# Substitutions in a minibinder against a bacterial CSD domain-containing protein

The target is a CSD domain-containing protein from bacteria.

Target sequence: MPKGTIRRLMDRGFGFIKTEQEEDLFFHRNDIEGVEFNSLNEGQEVEFERGQGRDGRPAAVKVRLAQPEGE

Starting binder sequence: SEEEEIIIVKVHNIRFLSEDIINGERKATERVRNRLLIIISRLQKYVKDPELKRLYDKLKNEGLSKEVAKELHKFILEKYPKYLQ

The predicted pose of the binder on its target:
């Protein structure tokens, strides 16, 4: 499962995930699962799937908080 | 707008890569240099700025270093603050 760390959250309802790749991966609040955008914080670990935005730009989809072991 | 969102994404990625180089969290490899050149080239399709072109040429001709990354970072923060909010 791809994992990354939330590097940036924008008031407009999108953010950026730091991954092992060169470019951070963009995501919209509409592509988040299991939590609300306003409850996210920079530095949180997330799981996601790679997808594409409307014009073919790479984006994260099905973004959710990574589950710690024992939860 | 869609155009503004595209600019925001490119500006943020230039900022993040330059910060990672400056902070030592990412090596200034040929792969990273080439990625920055691509992002800047694509950004130039939406903004026309002689200093951005100068920095593109500098990156292309001199390569990527902490010094070049600092110039890029400073330019992005000073020129495009509205896209970083």
């Amino acid at each position: 499962m791809p994992k990354g760390t939330i590097r940036r959250l924008m008031d407009r309802g999108f953010g950026f995930i730091k991954t092992e790749q060169e470019e951070d991966l963009f995501f919209h609040r509409n592509d988040i699962e299991g939590v609300e955008f306003n409850s996210l914080n920079e530095g949180q670990e997330v799981e996601f799937e790679r997808g594409q935005g409307r014009d073919g730009r790479p984006a994260a989809v099905k973004v959710r908080l990574a589950q710690p072991e024992g939860e | 707008s869609e155009e503004e969102e595209i600019i925001i994404v490119k500006v943020h990625n230039i900022r993040f890569l330059s910060e990672d180089i400056i902070n030592g969290e990412r090596k200034a490899t040929e792969r990273v240099r080439n990625r920055l050149l691509i992002i800047i080239s694509r950004l130039q399709k939406y903004v026309k700025d002689p200093e951005l072109k100068r920095l593109y040429d500098k990156l292309k001709n001199e390569g990527l270093s902490k010094e070049v990354a600092k110039e890029l970072h400073k330019f992005i923060l000073e020129k495009y603050p509205k896209y970083l909010q």

Every effect comes from comparing predicted interfaces, so structures and outcomes alike are computed rather than measured.

## Variant 1: N13E

Binder N13, in helix 1, rests against target E23 and hydrogen bonds to the backbone of target D24. Replacing it with glutamate is predicted to diminish binding, so the starting design remains the current lead.

E13 forms a salt bridge with target R57, but binder L17 and I39 lose their contacts with target E22 and E23, respectively. A carboxylate cannot donate a hydrogen bond as the amide does, and this acidic target loop probably repels it.

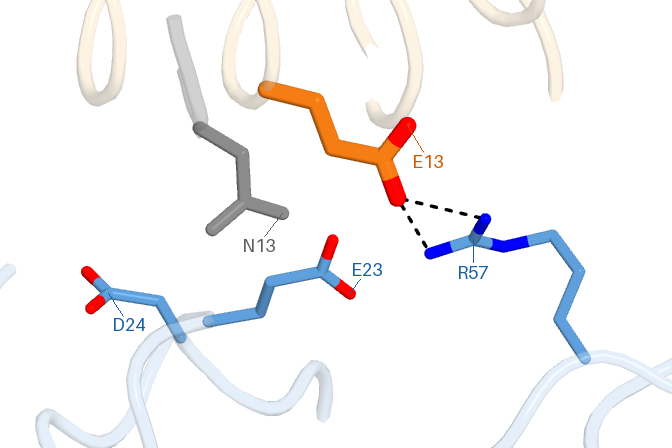
N13E beside target E23, D24 and R57, with the old side chain gray, the new one orange and target residues blue. Throughout, dashed lines are the polar contacts of just the one model drawn; the description keeps to bonds found in a majority of the models.

## Variant 2: I8M and R31H

Binder I8, in helix 1, touches target F14, while binder R31, in helix 2, forms a salt bridge with target E22. Together the substitutions leave predicted binding about the same, and neither is kept.

M8 reaches across target F14, F16 and F26. H31 meets target E22 through a hydrogen bond instead of a salt bridge. Broader packing may offset weaker charge pairing, or both changes may matter little.

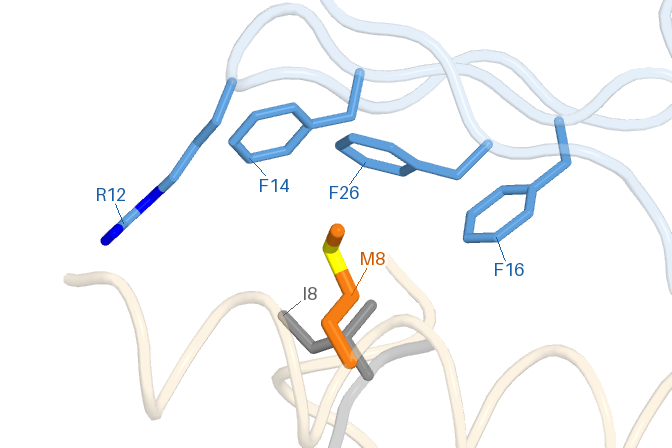
I8M with target R12, F14, F16 and F26.

## Variant 3: V9T and D20K

In binder helix 1, V9 sits on target F16 and F26, and D20 pairs with target R7. This variant is expected to be a far weaker binder and is discarded.

The model cannot place it reliably on the target, leaving no new contacts to interpret. Threonine would bring a hydroxyl onto an aromatic patch, and lysine would face a positive arginine. Either could be responsible.

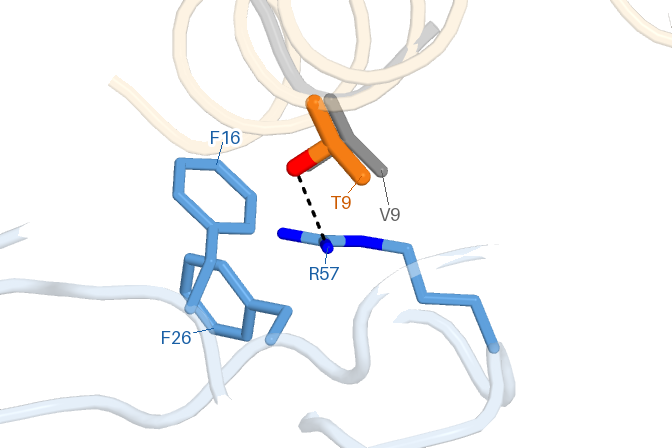
V9T with target F16, F26 and R57.

## Variant 4: K10Y and R15M

Binder K10 has no consistent partner on the target, and binder R15 lies near the similarly charged target R8. Both are in helix 1. The predicted effect is positive, and this variant becomes the current lead.

Y10 lies against target R57 and hydrogen bonds to it, while M15 only grazes target R8. Binder H12 also gains a hydrogen bond to that same R8. The benefit could come from the tyrosine contact, from relief of repulsion, or from both.

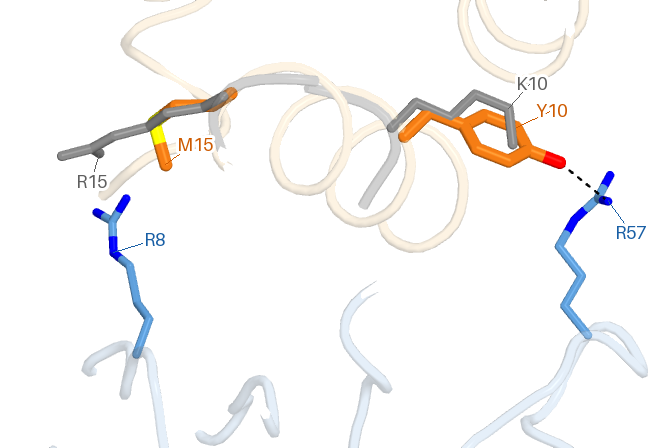
K10Y and R15M with target R8 and R57.

## Variant 5: H12F

Binder H12, in helix 1, nestles among target R8, M10 and F16 and hydrogen bonds to R8. With phenylalanine here, the predicted effect is neutral, and histidine stays.

F12 touches the same residues without the hydrogen bond, and binder I8 loses contact with target M10 and F16. This suggests that a ring filling the site matters more than that bond.

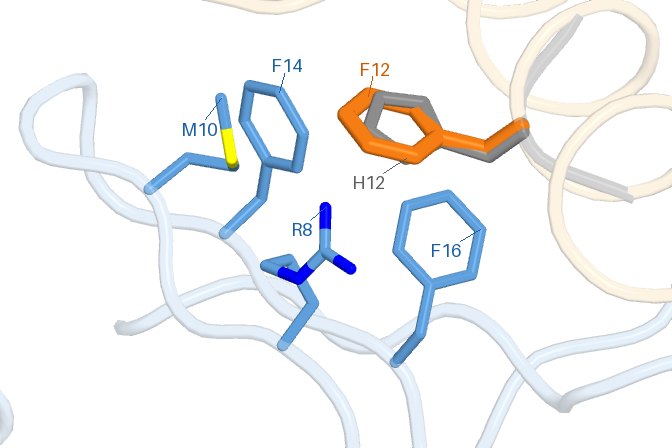
H12F among target R8, M10, F14 and F16.

## Variant 6: E5K

In the current lead, binder E5 lies against target F14, early in helix 1. Reversing its charge is predicted to boost binding, and E5K is carried forward.

K5 rests on target F26 and forms a salt bridge with target D55. Elsewhere, binder R42 gains a salt bridge with target E23. Lysine plausibly fits because its hydrocarbon stem can cover an aromatic ring while its charged tip reaches an acidic loop residue.

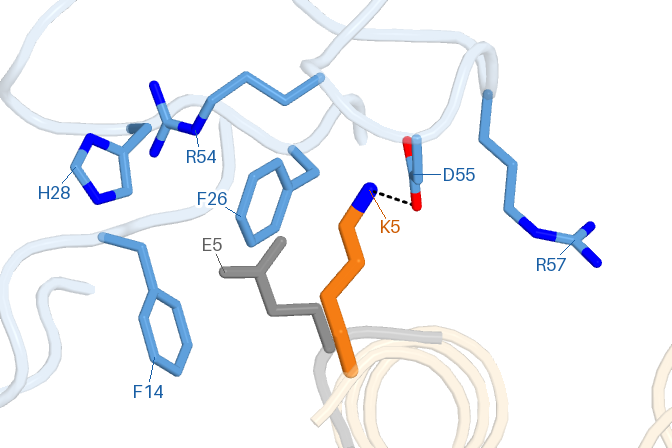
E5K with target F14, F26, H28, R54, D55 and R57.

## Variant 7: T29S

Binder T29 sits in a loop and makes no lasting contact with the target. Serine leaves predicted binding essentially unchanged and is not adopted. S29 finds no steady partner either, so the missing methyl group probably contributes little to the interface.

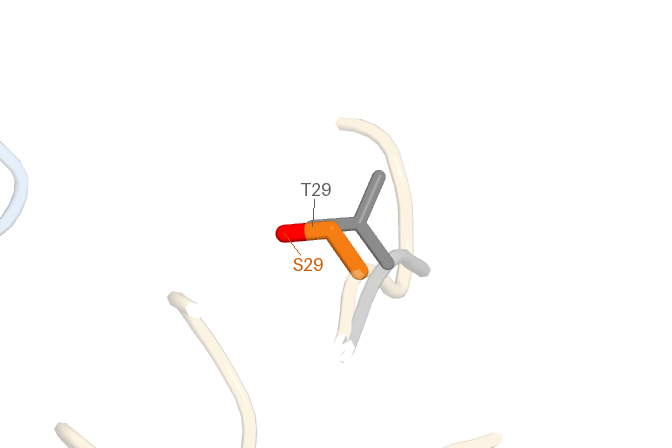
T29S, with no target residue near enough to draw.

## Variant 8: M15Q and L84F

Binder M15, in helix 1, brushes target R8, and binder L84, in the C-terminal loop, hydrogen bonds to that arginine through its backbone. The variant is expected to bind about as well as the current lead, which is retained.

Q15 now hydrogen bonds to target R8, while F84 leans on it in place of the backbone bond. One way of holding the arginine may simply be replacing another.

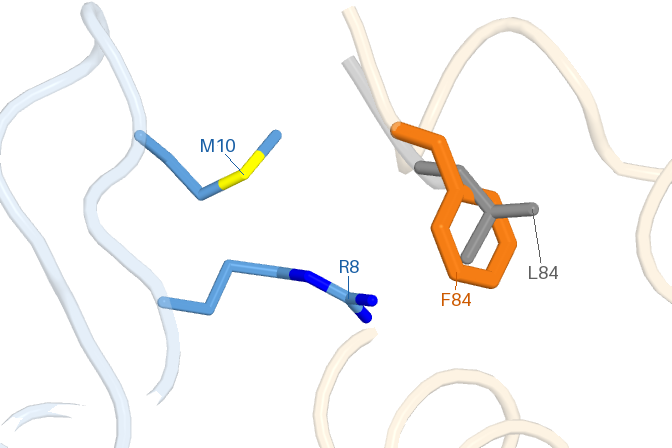
L84F beside target R8 and M10.

## Variant 9: N13I and M15D

In binder helix 1, N13 contacts target E23 and the backbone of target D24, while M15 lies at the fringe of target R8. The predicted effect is strongly negative, and both substitutions are dropped.

No dependable bound arrangement emerges. Isoleucine cannot make the asparagine's hydrogen bond, which is a plausible cause, but its effect cannot be separated from that of D15.

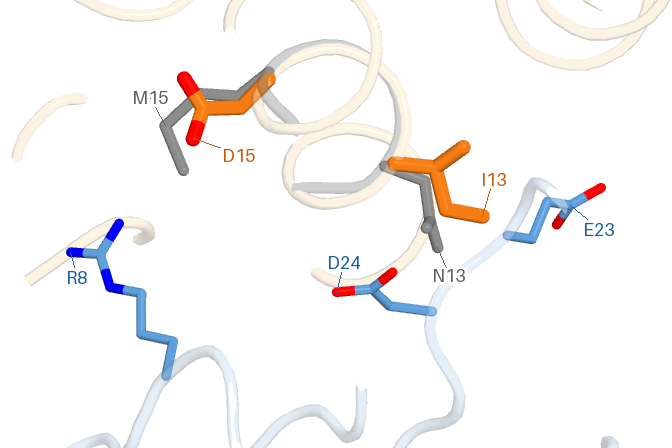
N13I and M15D laid onto the earlier design's pose, with target R8, E23 and D24.

## Variant 10: D57N

Binder D57, in helix 3, has no regular contact with the target. Removing its charge makes no appreciable difference to predicted binding, so the current lead stands.

N57 also stays out of the interface. The salt bridge from binder K5 to target D55 disappears, a change that the contacts at the substituted site do not explain.

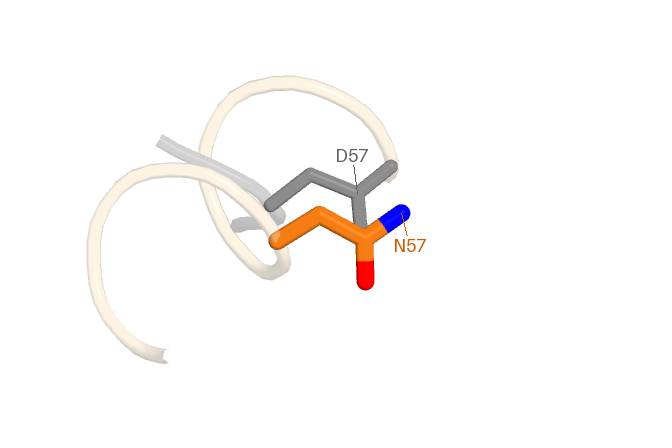
D57N, with no target residue within drawing range.

## Variant 11: E4W and I39L

Binder E4, in helix 1, forms a salt bridge with target R12, and binder I39, in helix 2, touches target E23. A weaker binder is expected from this pair, and it is set aside.

W4 lies against target R12 without pairing with its charge. L39 still touches target E23, but binder R42 loses its salt bridge there. Lost charge pairing may explain the decline, though neither substitution is tested alone.

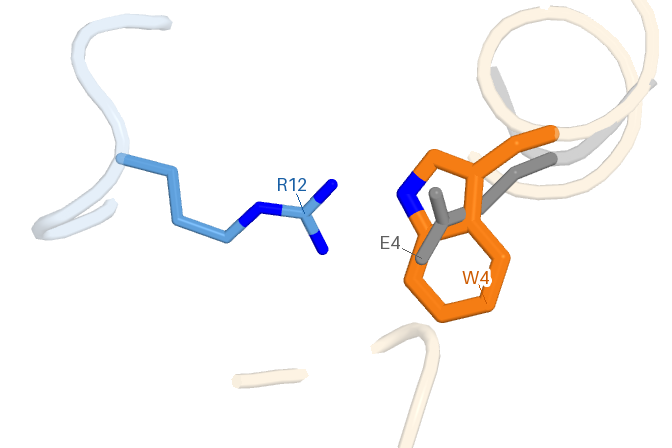
E4W beside target R12.

## Variant 12: Q85Y

Q85, the binder's last residue, makes only glancing contact with target R8, M10 and R12. Tyrosine is predicted to diminish binding and is not kept. Y85 still skims target R8 and M10, and so small a change in contacts offers no clear explanation.

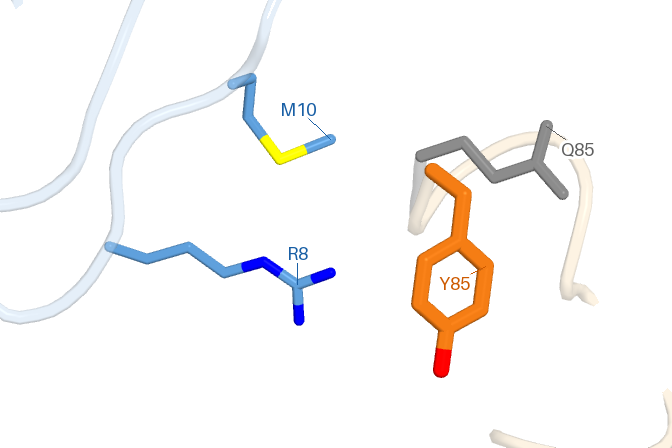
Q85Y near target R8 and M10.

## Variant 13: H12Y and R42N

Binder H12, in helix 1, sits against target R8, M10 and F16, while binder R42, in helix 2, pairs with target E23. Predicted binding falls sharply, and the current lead is unchanged.

Y12 keeps the histidine's neighbours, but N42 lets go of the target, and binder L84 loses its backbone hydrogen bond to target R8. Since phenylalanine is tolerated in variant 5, the added hydroxyl or the lost salt bridge is a likelier cause than the ring itself.

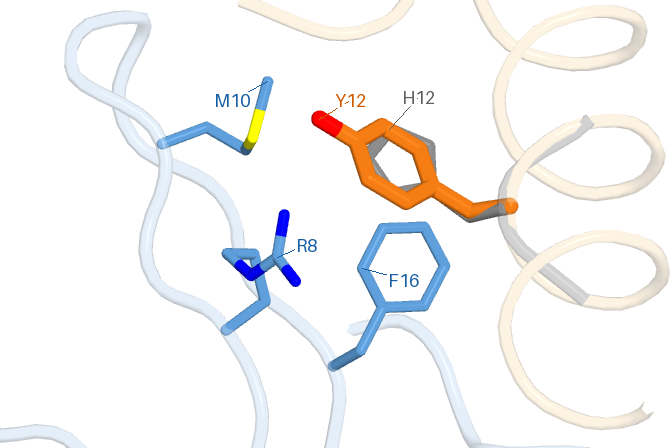
H12Y among target R8, M10 and F16.

## Variant 14: R31K

Binder R31, in helix 2, lies along target E22 and forms a salt bridge with it. The predicted effect of lysine is negligible, so arginine remains. K31 preserves both interactions, suggesting that the guanidinium group is not specifically needed, as the tolerance of histidine in variant 2 also implies.

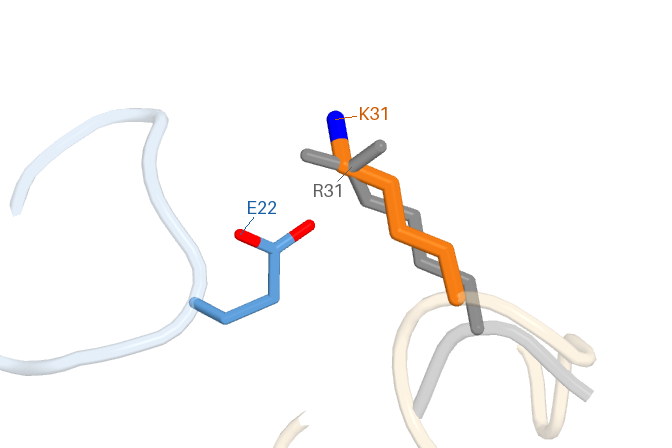
R31K beside target E22.

## Variant 15: I8F

Binder I8 contacts target F14 from helix 1. With phenylalanine in its place, the design is expected to be a much weaker binder and is rejected.

F8 spreads over target M10, F14, F16 and F26. However, binder E4 loses its salt bridge with target R12, and binder I6 and H12 lose their packing against target R57 and R8, respectively. The rigid ring probably displaces the helix, whereas the flexible methionine of variant 2 can adapt. More contact at one position can come at the expense of its neighbours.

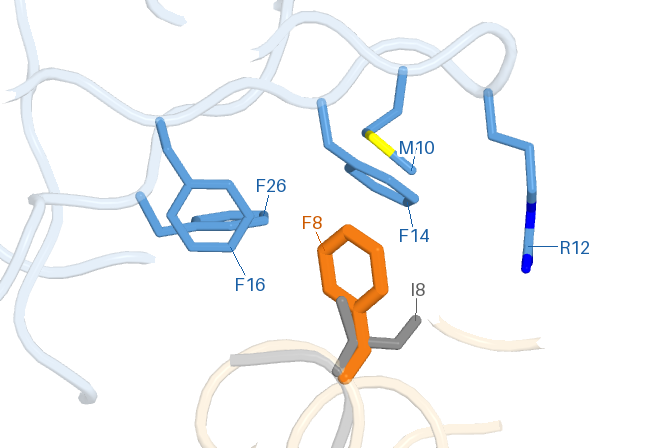
I8F with target M10, R12, F14, F16 and F26.

## Variant 16: H12F and N13K

In binder helix 1, H12 touches target R8, M10 and F16, and N13 engages target E23 and the backbone of target D24. The pair is predicted to diminish binding greatly and is not carried forward.

F12 keeps the same partners. K13 gains a salt bridge with target E23 but gives up the backbone hydrogen bond, and binder E4 and K5 lose their salt bridges. Because H12F alone is neutral in an earlier lead, N13K is the likelier cause, perhaps because the longer side chain shifts the helix.

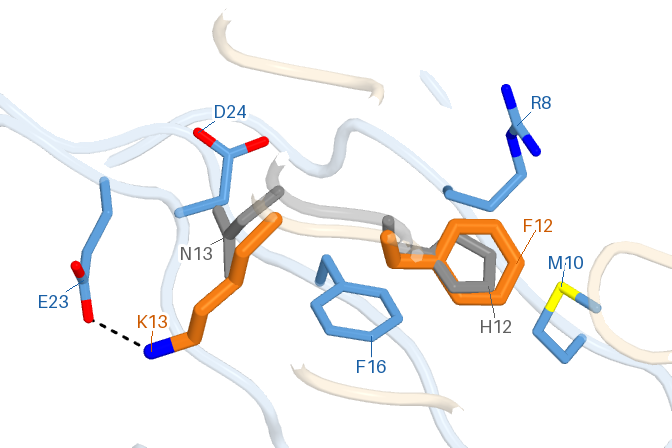
H12F and N13K with target R8, M10, F16, E23 and D24.

## Variant 17: I8F and E78K

Binder I8, in helix 1, rests on target F14, whereas binder E78, in helix 4, has no stable target contact. The predicted effect is heavily negative, and the current lead holds.

K78 gains no partner. F8 again covers target M10, F14, F16 and F26, while binder E4 loses its salt bridge and binder H12 parts from target R8 and M10. Given variant 15, I8F is probably enough to account for the result.

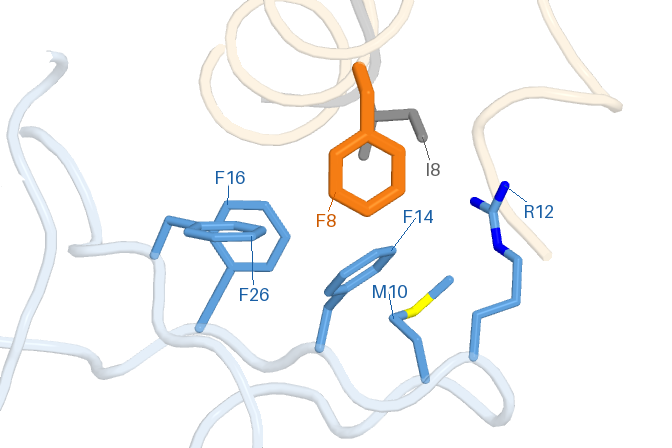
I8F alongside target M10, R12, F14, F16 and F26.

## Variant 18: I39Y

Binder I39, in helix 2, sits against target E23. Tyrosine is expected to give a weaker binder, so isoleucine is retained.

Y39 makes only faint contact with target E22 and E23. Binder R35 stops packing against both, and binder N13 against target E23. The bulky ring may hold this part of the binder away from the acidic loop.

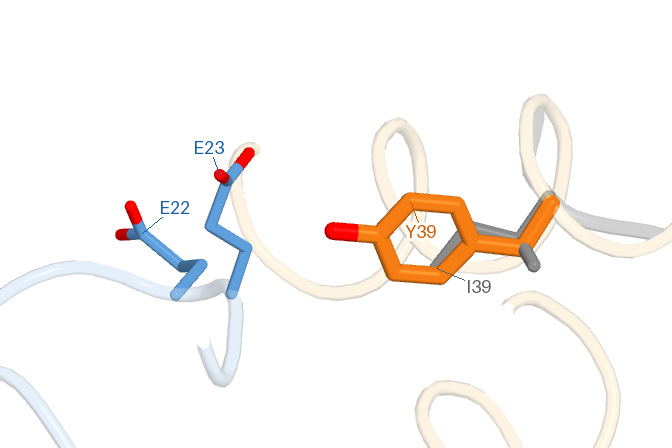
I39Y near target E22 and E23.

## Variant 19: R35A

Binder R35, in helix 2, lies across target E22 and E23 and forms a salt bridge with the latter. Trimming it to alanine is predicted to boost binding, and the variant becomes the current lead.

A35 touches only target E22, so the contacts alone do not explain the gain. Binder R31 and R42 already pair with these glutamates, and another arginine may be redundant or crowded. Alanine also favors helical structure.

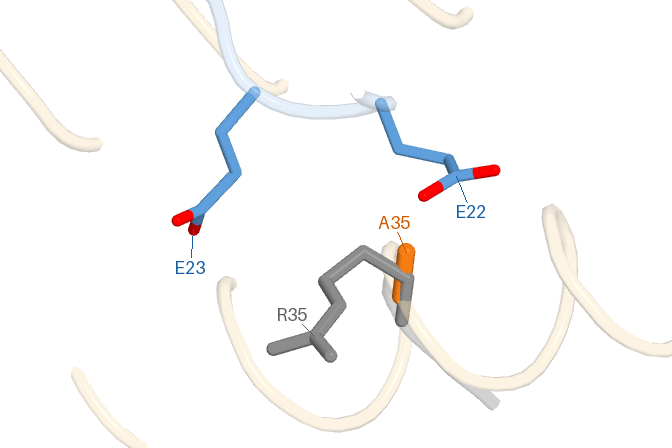
R35A beside target E22 and E23.

## The resulting design

The best design is variant 19, which carries E5K, K10Y, R15M and R35A. It is expected to be a far stronger binder than the starting design, and its interface is modelled with confidence.

Final binder sequence: SEEEKIIIVYVHNIMFLSEDIINGERKATERVRNALLIIISRLQKYVKDPELKRLYDKLKNEGLSKEVAKELHKFILEKYPKYLQ

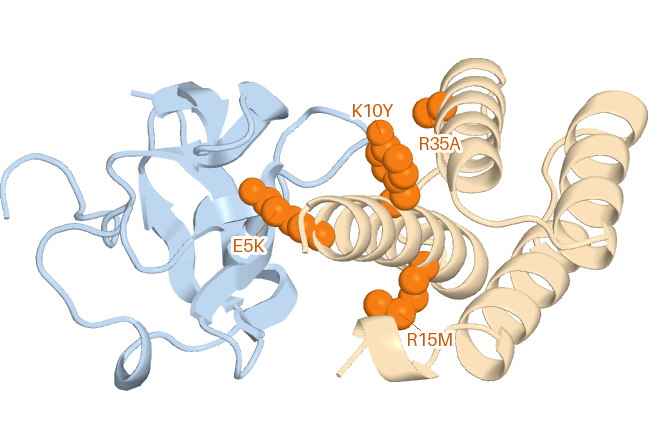
The whole final complex, with the target pale blue, the binder pale orange and side chains that differ from the start as orange spheres.

## What this target wants from a binder

The predictions favor a helix that lays compact hydrophobic side chains, binder I8 and V9, on the aromatic strand surface of target F14, F16 and F26. Binder position 12 accepts histidine or phenylalanine, and binder F16, never varied, extends the packing to target R7, R8 and D24.

Around this core, the models favor complementary charges: binder E4 with target R12, binder K5 with target D55, and binder D20 with target R7. They also favor binder Y10 against target R57 combined with an uncharged binder residue 15 near target R8.

At the acidic target loop, E22 to D24, the preferred binder has asparagine at 13 for the backbone hydrogen bond, positive or hydrogen-bonding character at 31, alanine at 35, isoleucine at 39 and arginine at 42.

The predictions argue against aromatic rings at binder position 8, tyrosine at 39 or 85, and replacing N13. Changes at binder positions 4, 9, 20 and 42 also look risky, although that evidence comes only from paired substitutions.